Substitutions in a nanobody designed against a Clostridium DUF4912 protein

The starting design was a 124-residue nanobody (VHH), modelled with all three complementarity-determining regions (CDRs) against a DUF4912 domain-containing protein from Clostridium. Every structure and every effect on binding described here came from computation rather than measurement. Residues are numbered sequentially along each chain, not by an antibody scheme.

Target sequence: MTQYEKSNIVLMVQSAHVVFCYYNISPMTIKEFEDIYGQDSWRNSKPILKVYEVKDGITKEIETIHLDSFADNWYINLKESNLNVFVKLGRLLPTGKLVFIAASNNVTTPRDTESENIEVHYINIRGNRLD

Starting nanobody sequence: QVQLQESGGGLVQAGGSLRLSCAASGRTLSSFTMGWFRQAPGKEREFVAAIEWSTGFTYDADSVKGRFAISRDNAKNTVYLQMNSLKPEDTAVYYCAASRLFDETNPRKGFRYWGQGTQVTVSS

Co-folded model of the target and the binder:
Amino acid sequence: MTQYEKSNIVLMVQSAHVVFCYYNISPMTIKEFEDIYGQDSWRNSKPILKVYEVKDGITKEIETIHLDSFADNWYINLKESNLNVFVKLGRLLPTGKLVFIAASNNVTTPRDTESENIEVHYINIRGNRLD
Amino acid sequence: QVQLQESGGGLVQAGGSLRLSCAASGRTLSSFTMGWFRQAPGKEREFVAAIEWSTGFTYDADSVKGRFAISRDNAKNTVYLQMNSLKPEDTAVYYCAASRLFDETNPRKGFRYWGQGTQVTVSS
Repeated sequence: MTQYEKSNIVLMVQSAHVVFCYYNISPMTIKEFEDIYGQDSWRNSKPILKVYEVKDGITKEIETIHLDSFADNWYINLKESNLNVFVKLGRLLPTGKLVFIAASNNVTTPRDTESENIEVHYINIRGNRLD
Repeated sequence: QVQLQESGGGLVQAGGSLRLSCAASGRTLSSFTMGWFRQAPGKEREFVAAIEWSTGFTYDADSVKGRFAISRDNAKNTVYLQMNSLKPEDTAVYYCAASRLFDETNPRKGFRYWGQGTQVTVSS
């Protein structure tokens, strides 16, 4: 599988309340997207990241993040510790349609500690929200 | 290229069970969503179920929820559809499909690779 044919997103644990992802979008993914949704549809869509929790075999969506259009990585703050999570990368079309293009590995964050504040907010090349 | 081959179709009485298999070849499926669709005579092909290969996350059509289960076996590069409590309205040709994209509101639209189909007939 080559970088030209496969998009991917990798998720890793930073702390009990922070996970980090980085992702690569293949030219084939963009081509297939535009074959379906029309010329220029990729540049007119916006990147989003959906965060899912897996608990007792049940998967539920816990967050939607609107990514910077040029970002290729993101730090994600989680409201709880000790979560089994994965993320899905998607493109949101102007019509409101969401198309998923990649899904990550699962990770499990460690349990909280009473003294730890791990809500870490980083700026990437494009920046994201700071508290 | 992904090449898909369905098997396991046949004739079954209402209330019975059947398991469809879809063997994939040509490449690894790690970046794909695999799906099952079905088409009854005179009707459009409809979504049945899908599974994201990397996560195991599944999607089910409301008409089969609780009765059908999609699964996969990484070692065999194979997707399954377990069909329980079958009804005559489940009679259709069932197609295995693969996509790099998944459109939750119109699942059919993103699927580009298709098997030849396998007939499932549910008798009263």

CDR1 lay beside the target's N-terminal loop at Glu5 and Lys6. CDR2 covered a strand surface that included target Thr59, Phe86 and Lys88. CDR3 reached both the target's helical stretch from Met28 to Tyr37 and its strand from Lys97 to Ile101. Each trial was made on, and compared with, the best design so far, called the reference. Substituted residues always belong to the binder.

Trial 1. With Arg112 changed to Ile in CDR3, the predicted interaction was essentially undisturbed. Arginine had formed salt bridges with target Glu32 and Asp35, whereas isoleucine only rested against Glu32, and binder Leu101 lost its contact with that same glutamate. The two bridges apparently contributed little, perhaps because exposed ion pairs compete with water. The starting design remained the reference.

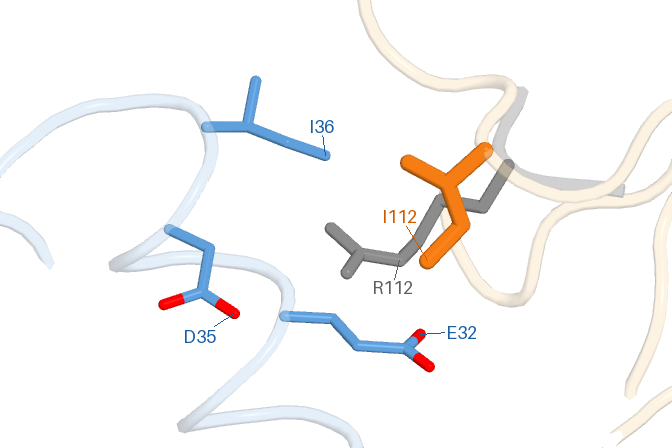
Arg112 to Ile beside target Glu32, Asp35 and Ile36, with the old side chain in gray, the new one in orange and target residues in blue. The close-ups each come from a single predicted structure, whose polar contacts are dashed; the text goes by what most predictions agree on, which may be fewer bonds.

Trial 2. Phe57 to Tyr in CDR2 was predicted to favor binding. Both rings lay against target Thr59 and Phe86, and the added hydroxyl made no new hydrogen bond, so the contacts did not explain the gain. Tyr57 was carried forward.

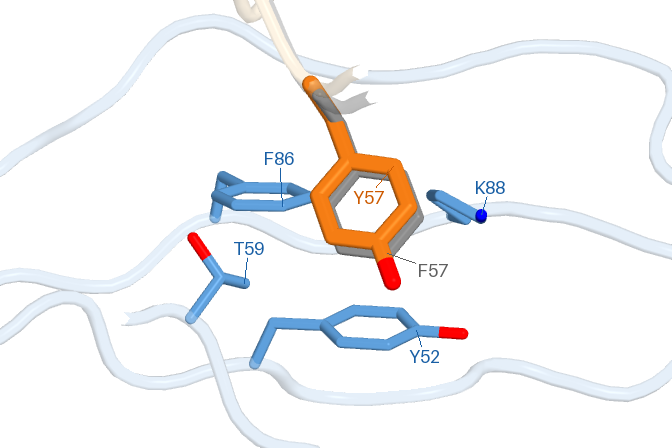
Phe57 to Tyr with target Tyr52, Thr59, Phe86 and Lys88.

Trial 3. The combination of Arg27 to Lys in CDR1 with Arg100 to Tyr and Asp103 to Val in CDR3 was predicted to be highly detrimental. The variant could not be placed reliably on the target. In the reference, Arg27, Arg100 and Asp103 had formed salt bridges with target Glu5, Glu32 and Lys97, respectively, and Asp103 had also hydrogen-bonded to target Tyr37. Removing two of these charges was a plausible cause, but this trial could not apportion the loss. None of the substitutions was kept.

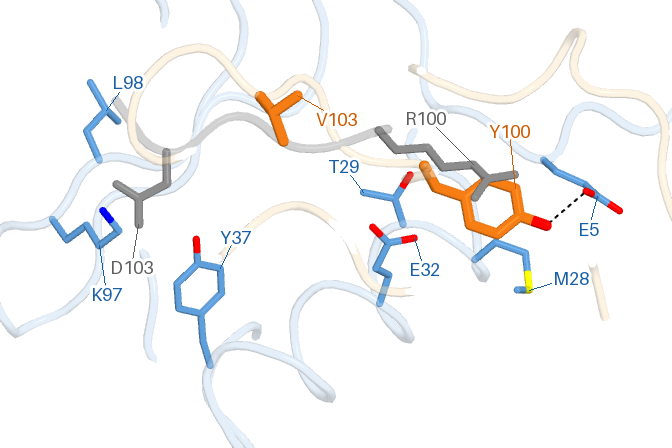
Arg100 to Tyr and Asp103 to Val with target Glu5, Met28, Thr29, Glu32, Tyr37, Lys97 and Leu98.

Trial 4. With Ser31 changed to Asp in CDR1, the binder outperformed the reference in the prediction. Like serine, aspartate lay against target Lys6. A negative charge beside that lysine may have been favorable, although no salt bridge was modelled between them. The gain came despite the loss of the bridge from binder Arg27 to target Glu5. Asp31 joined the reference.

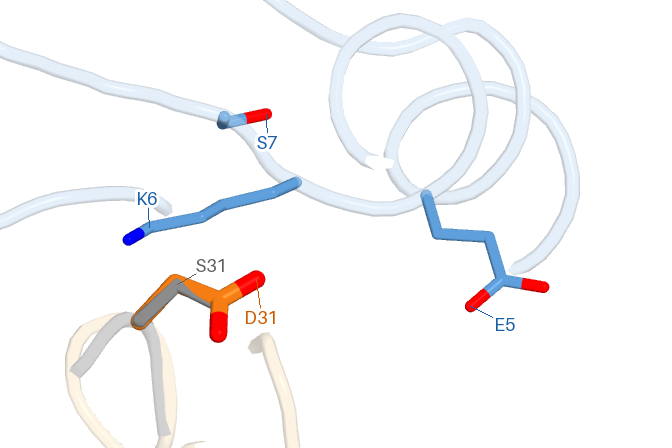
Ser31 to Asp with target Glu5, Lys6 and Ser7.

Trial 5. After substitution of Thr55 to Ala in CDR2, the binder was expected to bind much worse. Alanine still touched target Phe86, but with one methyl group in place of threonine's branched side chain, which may have covered the ring better or helped shape the loop. Binder Leu101 also lost contact with target Glu32. New hydrogen bonds from CDR1 to the backbone of target Glu5 and Ser7, and the return of the Arg27 salt bridge, did not compensate. Thr55 was retained.

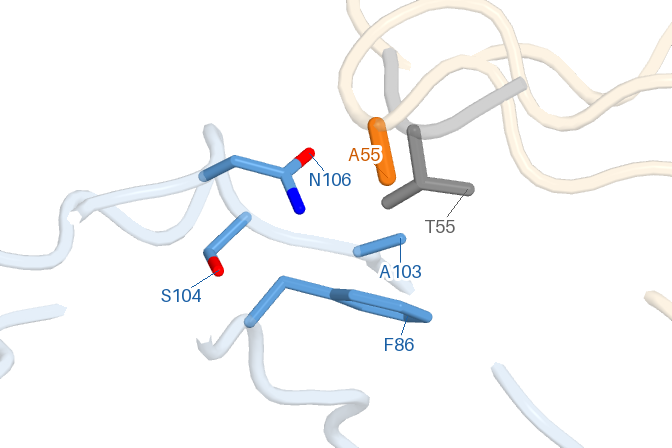
Thr55 to Ala with target Phe86, Ala103, Ser104 and Asn106.

Trial 6. For Arg100 to Met in CDR3, the prediction was a large reduction in binding. Arginine had packed against target Met28 and Glu32, formed a salt bridge with Glu32 and donated a hydrogen bond to the backbone of target Glu5. Methionine preserved the packing and also touched target Lys6, but could make neither polar interaction. This suggested that the guanidinium group mattered beyond the space it filled. The substitution was discarded.

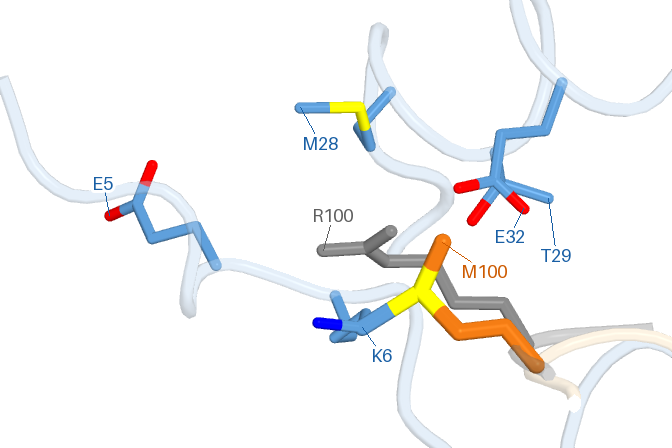
Arg100 to Met with target Glu5, Lys6, Met28, Thr29 and Glu32.

Trial 7. With Glu52 changed to Asp and Tyr57 to Met in CDR2, and Phe102 to Tyr in CDR3, the predicted interaction was reinforced. The shorter Asp52 gave up the salt bridge to target Lys88 and only grazed that residue and target Ala103. The flexible Met57 kept the contacts with target Thr59 and Phe86 and also reached target Tyr52. Binder Tyr102 retained the main-chain hydrogen bond to target Phe100 and now packed against it too, while binder Arg100 gained contact with target Thr29. Broader packing may have outweighed the lost ion pair, but no single substitution could be credited. All three were carried forward.

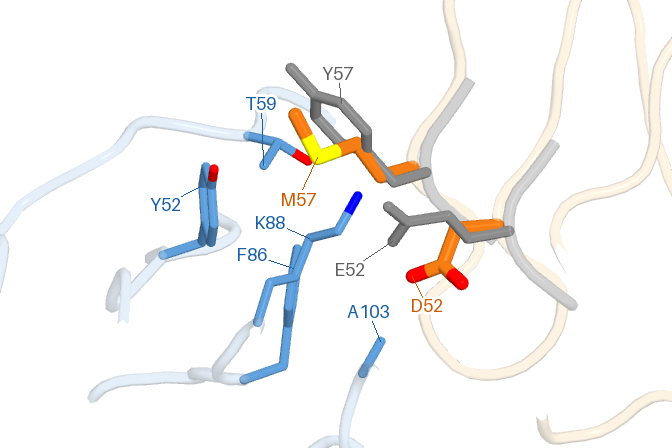
Tyr57 to Met and Glu52 to Asp with target Tyr52, Thr59, Phe86, Lys88 and Ala103.

Trial 8. Asp52 to Trp and Met57 to Phe in CDR2, together with Tyr102 to Phe in CDR3, were predicted to disfavor binding strongly. Tryptophan pressed against target Lys88, Phe100, Ala102 and Ala103, while the two phenylalanines gave up the packing on target Tyr52 and Phe100, respectively. Binder Glu104 gained a salt bridge with target Lys88, but binder Arg100 lost its hold on the target's Glu5 backbone and Thr29. Since both phenylalanines had been present in the starting design, crowding by the indole was a reasonable suspect, though it was not tested alone. The reference was unchanged.

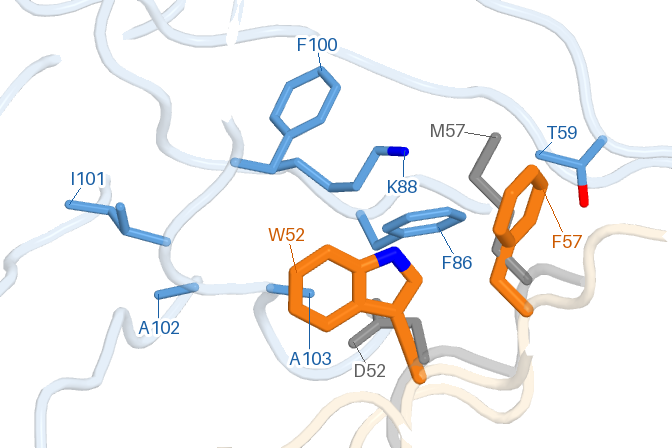
Met57 to Phe and Asp52 to Trp with target Thr59, Phe86, Lys88 and Phe100 through Ala103.

Trial 9. Lys109 to Asp in CDR3 was, by prediction, very detrimental relative to the reference. Lysine had lain against target Ile36 and Tyr37, a surface suited to its long aliphatic stem. Aspartate left that surface and formed a salt bridge with target Lys97, already the partner of binder Asp103, which no longer packed against it. Other contacts shifted, including loss of the hydrogen bond from binder Ser30 to target Lys6. The new ion pair seemingly could not replace the packing on the helix, and Lys109 was kept.

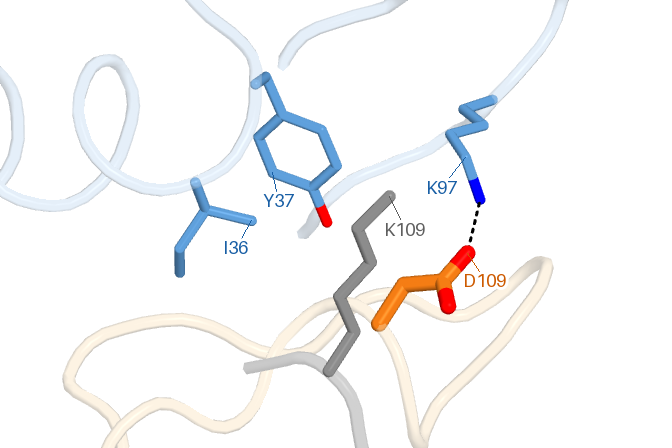
Lys109 to Asp with target Ile36, Tyr37 and Lys97.

Trial 10. With Arg100 changed to Tyr, this time alone, the binder fell far short of the reference in the prediction. Tyrosine packed against target Met28 and Glu32 and hydrogen-bonded to target Glu5, but lacked the Glu32 salt bridge and the Thr29 contact. Binder Ser30 and Thr105 also lost their hydrogen bonds to target Lys6 and Lys97. As with methionine, a neutral side chain appeared insufficient at this acidic site. The variant was set aside.

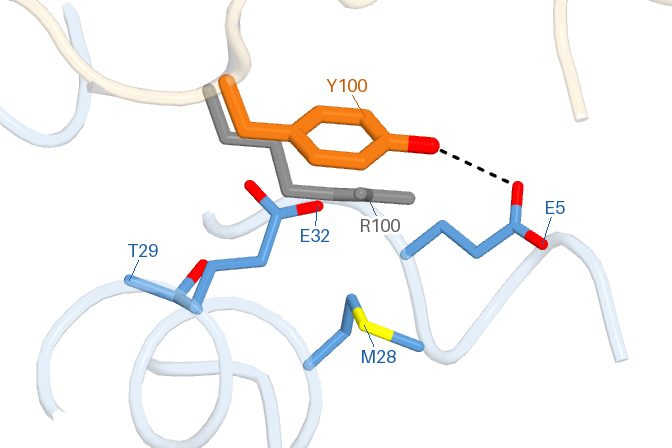
Arg100 to Tyr with target Glu5, Met28, Thr29 and Glu32.

Trial 11. After substitution of Arg100 to Glu, the binder was expected to bind far less well. No dependable binding arrangement emerged, so new contacts could not be assigned. In the reference geometry, a carboxylate here would have faced target Glu32 and the Glu5 backbone, presumably exchanging attraction for repulsion. Arg100 stayed.

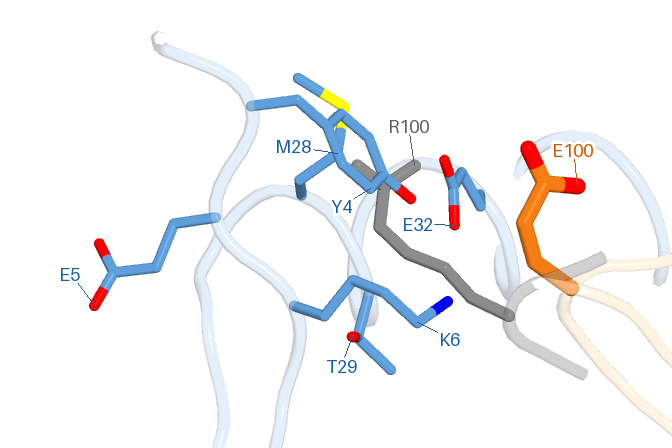
Arg100 to Glu with target Tyr4, Glu5, Lys6, Met28, Thr29 and Glu32.

Trial 12. For Leu101 to Arg in CDR3, the computed outcome was a sharp loss of binding. Leucine had sat against target Glu32, Phe33 and Ile101, a largely nonpolar site between helix and strand. The arginine variant's position on the target was uncertain. A longer, charged side chain was probably difficult to bury there, even near a glutamate. Leu101 was retained.

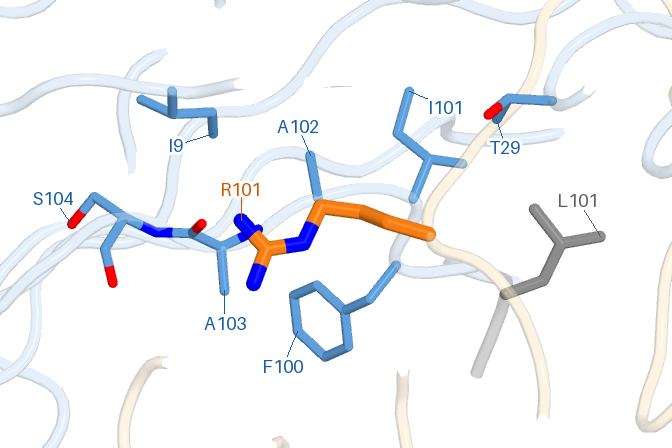
Leu101 to Arg, with the variant laid onto the reference pose, beside target Ile9, Thr29 and Phe100 through Ser104.

Trial 13. With Ser54 changed to Tyr in CDR2, the predicted interaction was severely undermined. Serine had hydrogen-bonded to the backbone of target Ala103 and Ser104, and the variant gave no trustworthy complex. A small hydroxyl side chain can approach a main chain closely, whereas a tyrosine ring probably had too little room. The reference kept Ser54.

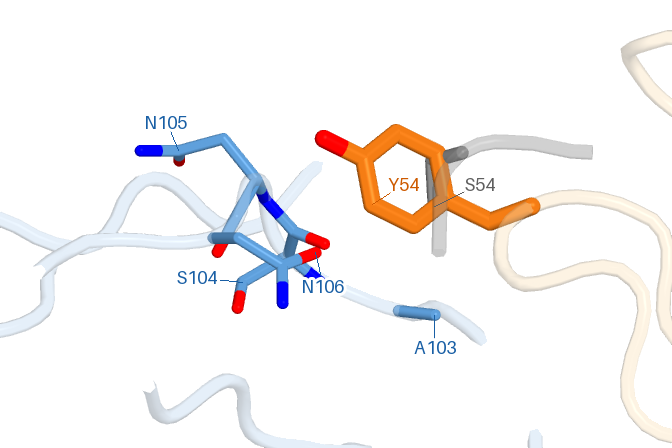
Ser54 to Tyr with target Ala103, Ser104, Asn105 and Asn106.

Trial 14. Ser30 to Gln in CDR1 had a roughly neutral influence on predicted binding. Serine's hydrogen bond to target Lys6 gave way to packing by glutamine against the same residue, and binder Asp31 gained a hydrogen bond to the backbone of target Ser7. These changes may have balanced one another. The substitution was not adopted.

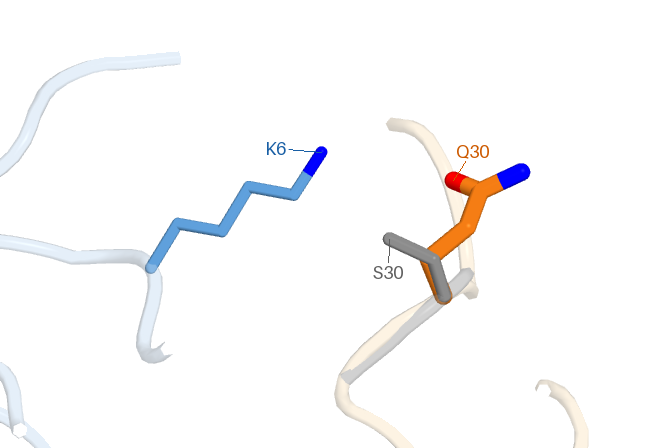
Ser30 to Gln with target Lys6.

Trial 15. Asp52 to Tyr in CDR2 was predicted to be strongly detrimental. Tyrosine packed against target Lys88 and Ala103, which aspartate had only brushed. However, binder Thr55 lost target Phe86, and binder Met57 lost target Tyr52 and Thr59. The Arg27 salt bridge to target Glu5 reappeared without rescuing the design. The ring seemed to push the rest of CDR2 away, in keeping with the suspicion about tryptophan in trial 8. Asp52 was kept.

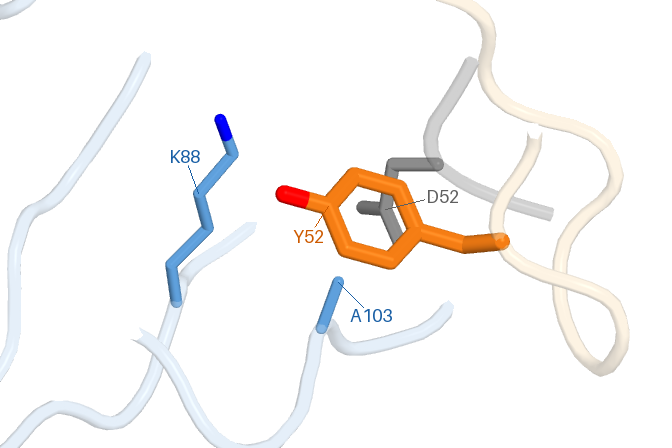
Asp52 to Tyr with target Lys88 and Ala103.

The best design overall was that of trial 7, which differed from the start by Ser31 to Asp, Glu52 to Asp, Phe57 to Met and Phe102 to Tyr. It was predicted to bind far better than the starting design, with a confidently modelled interface.

Final nanobody sequence: QVQLQESGGGLVQAGGSLRLSCAASGRTLSDFTMGWFRQAPGKEREFVAAIDWSTGMTYDADSVKGRFAISRDNAKNTVYLQMNSLKPEDTAVYYCAASRLYDETNPRKGFRYWGQGTQVTVSS

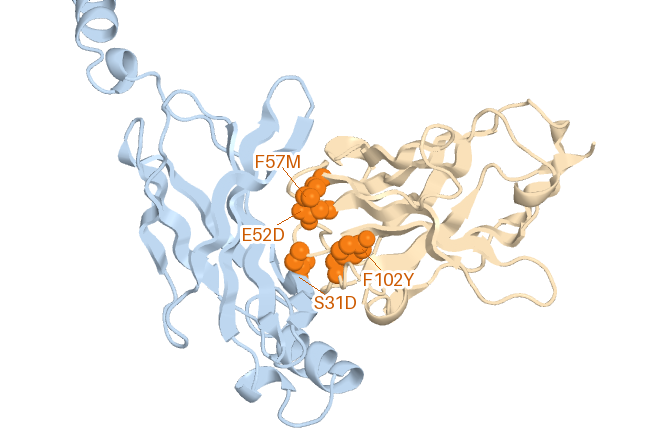
The whole final complex, with the target in pale blue, the binder in pale orange and the side chains that differ from the start as orange spheres.

Taken together, the predictions favored an interface anchored by CDR3. They preferred arginine at binder position 100, bridging target Glu32 and the Glu5 backbone, leucine at 101 against target Phe33 and Ile101, and the long lysine at 109 against target Ile36 and Tyr37. Binder Tyr102 on target Phe100 and Asp103 on target Lys97 belonged to the best design, but neither was tested alone. In CDR2, the predictions favored a short acidic residue over an aromatic at 52, a small hydrogen-bonding serine at 54 and threonine at 55. On the patch around target Phe86, binder position 57 did better with tyrosine than phenylalanine, and accepted methionine as part of a combination. In CDR1, aspartate was preferred at 31, beside target Lys6, while binder positions 30 and, in CDR3, 112 each tolerated the one replacement tried. The predictions argued against large rings at binder positions 52 and 54, loss of the positive charge at 100, a charged arginine at 101, and short replacements such as alanine at 55 or aspartate at 109.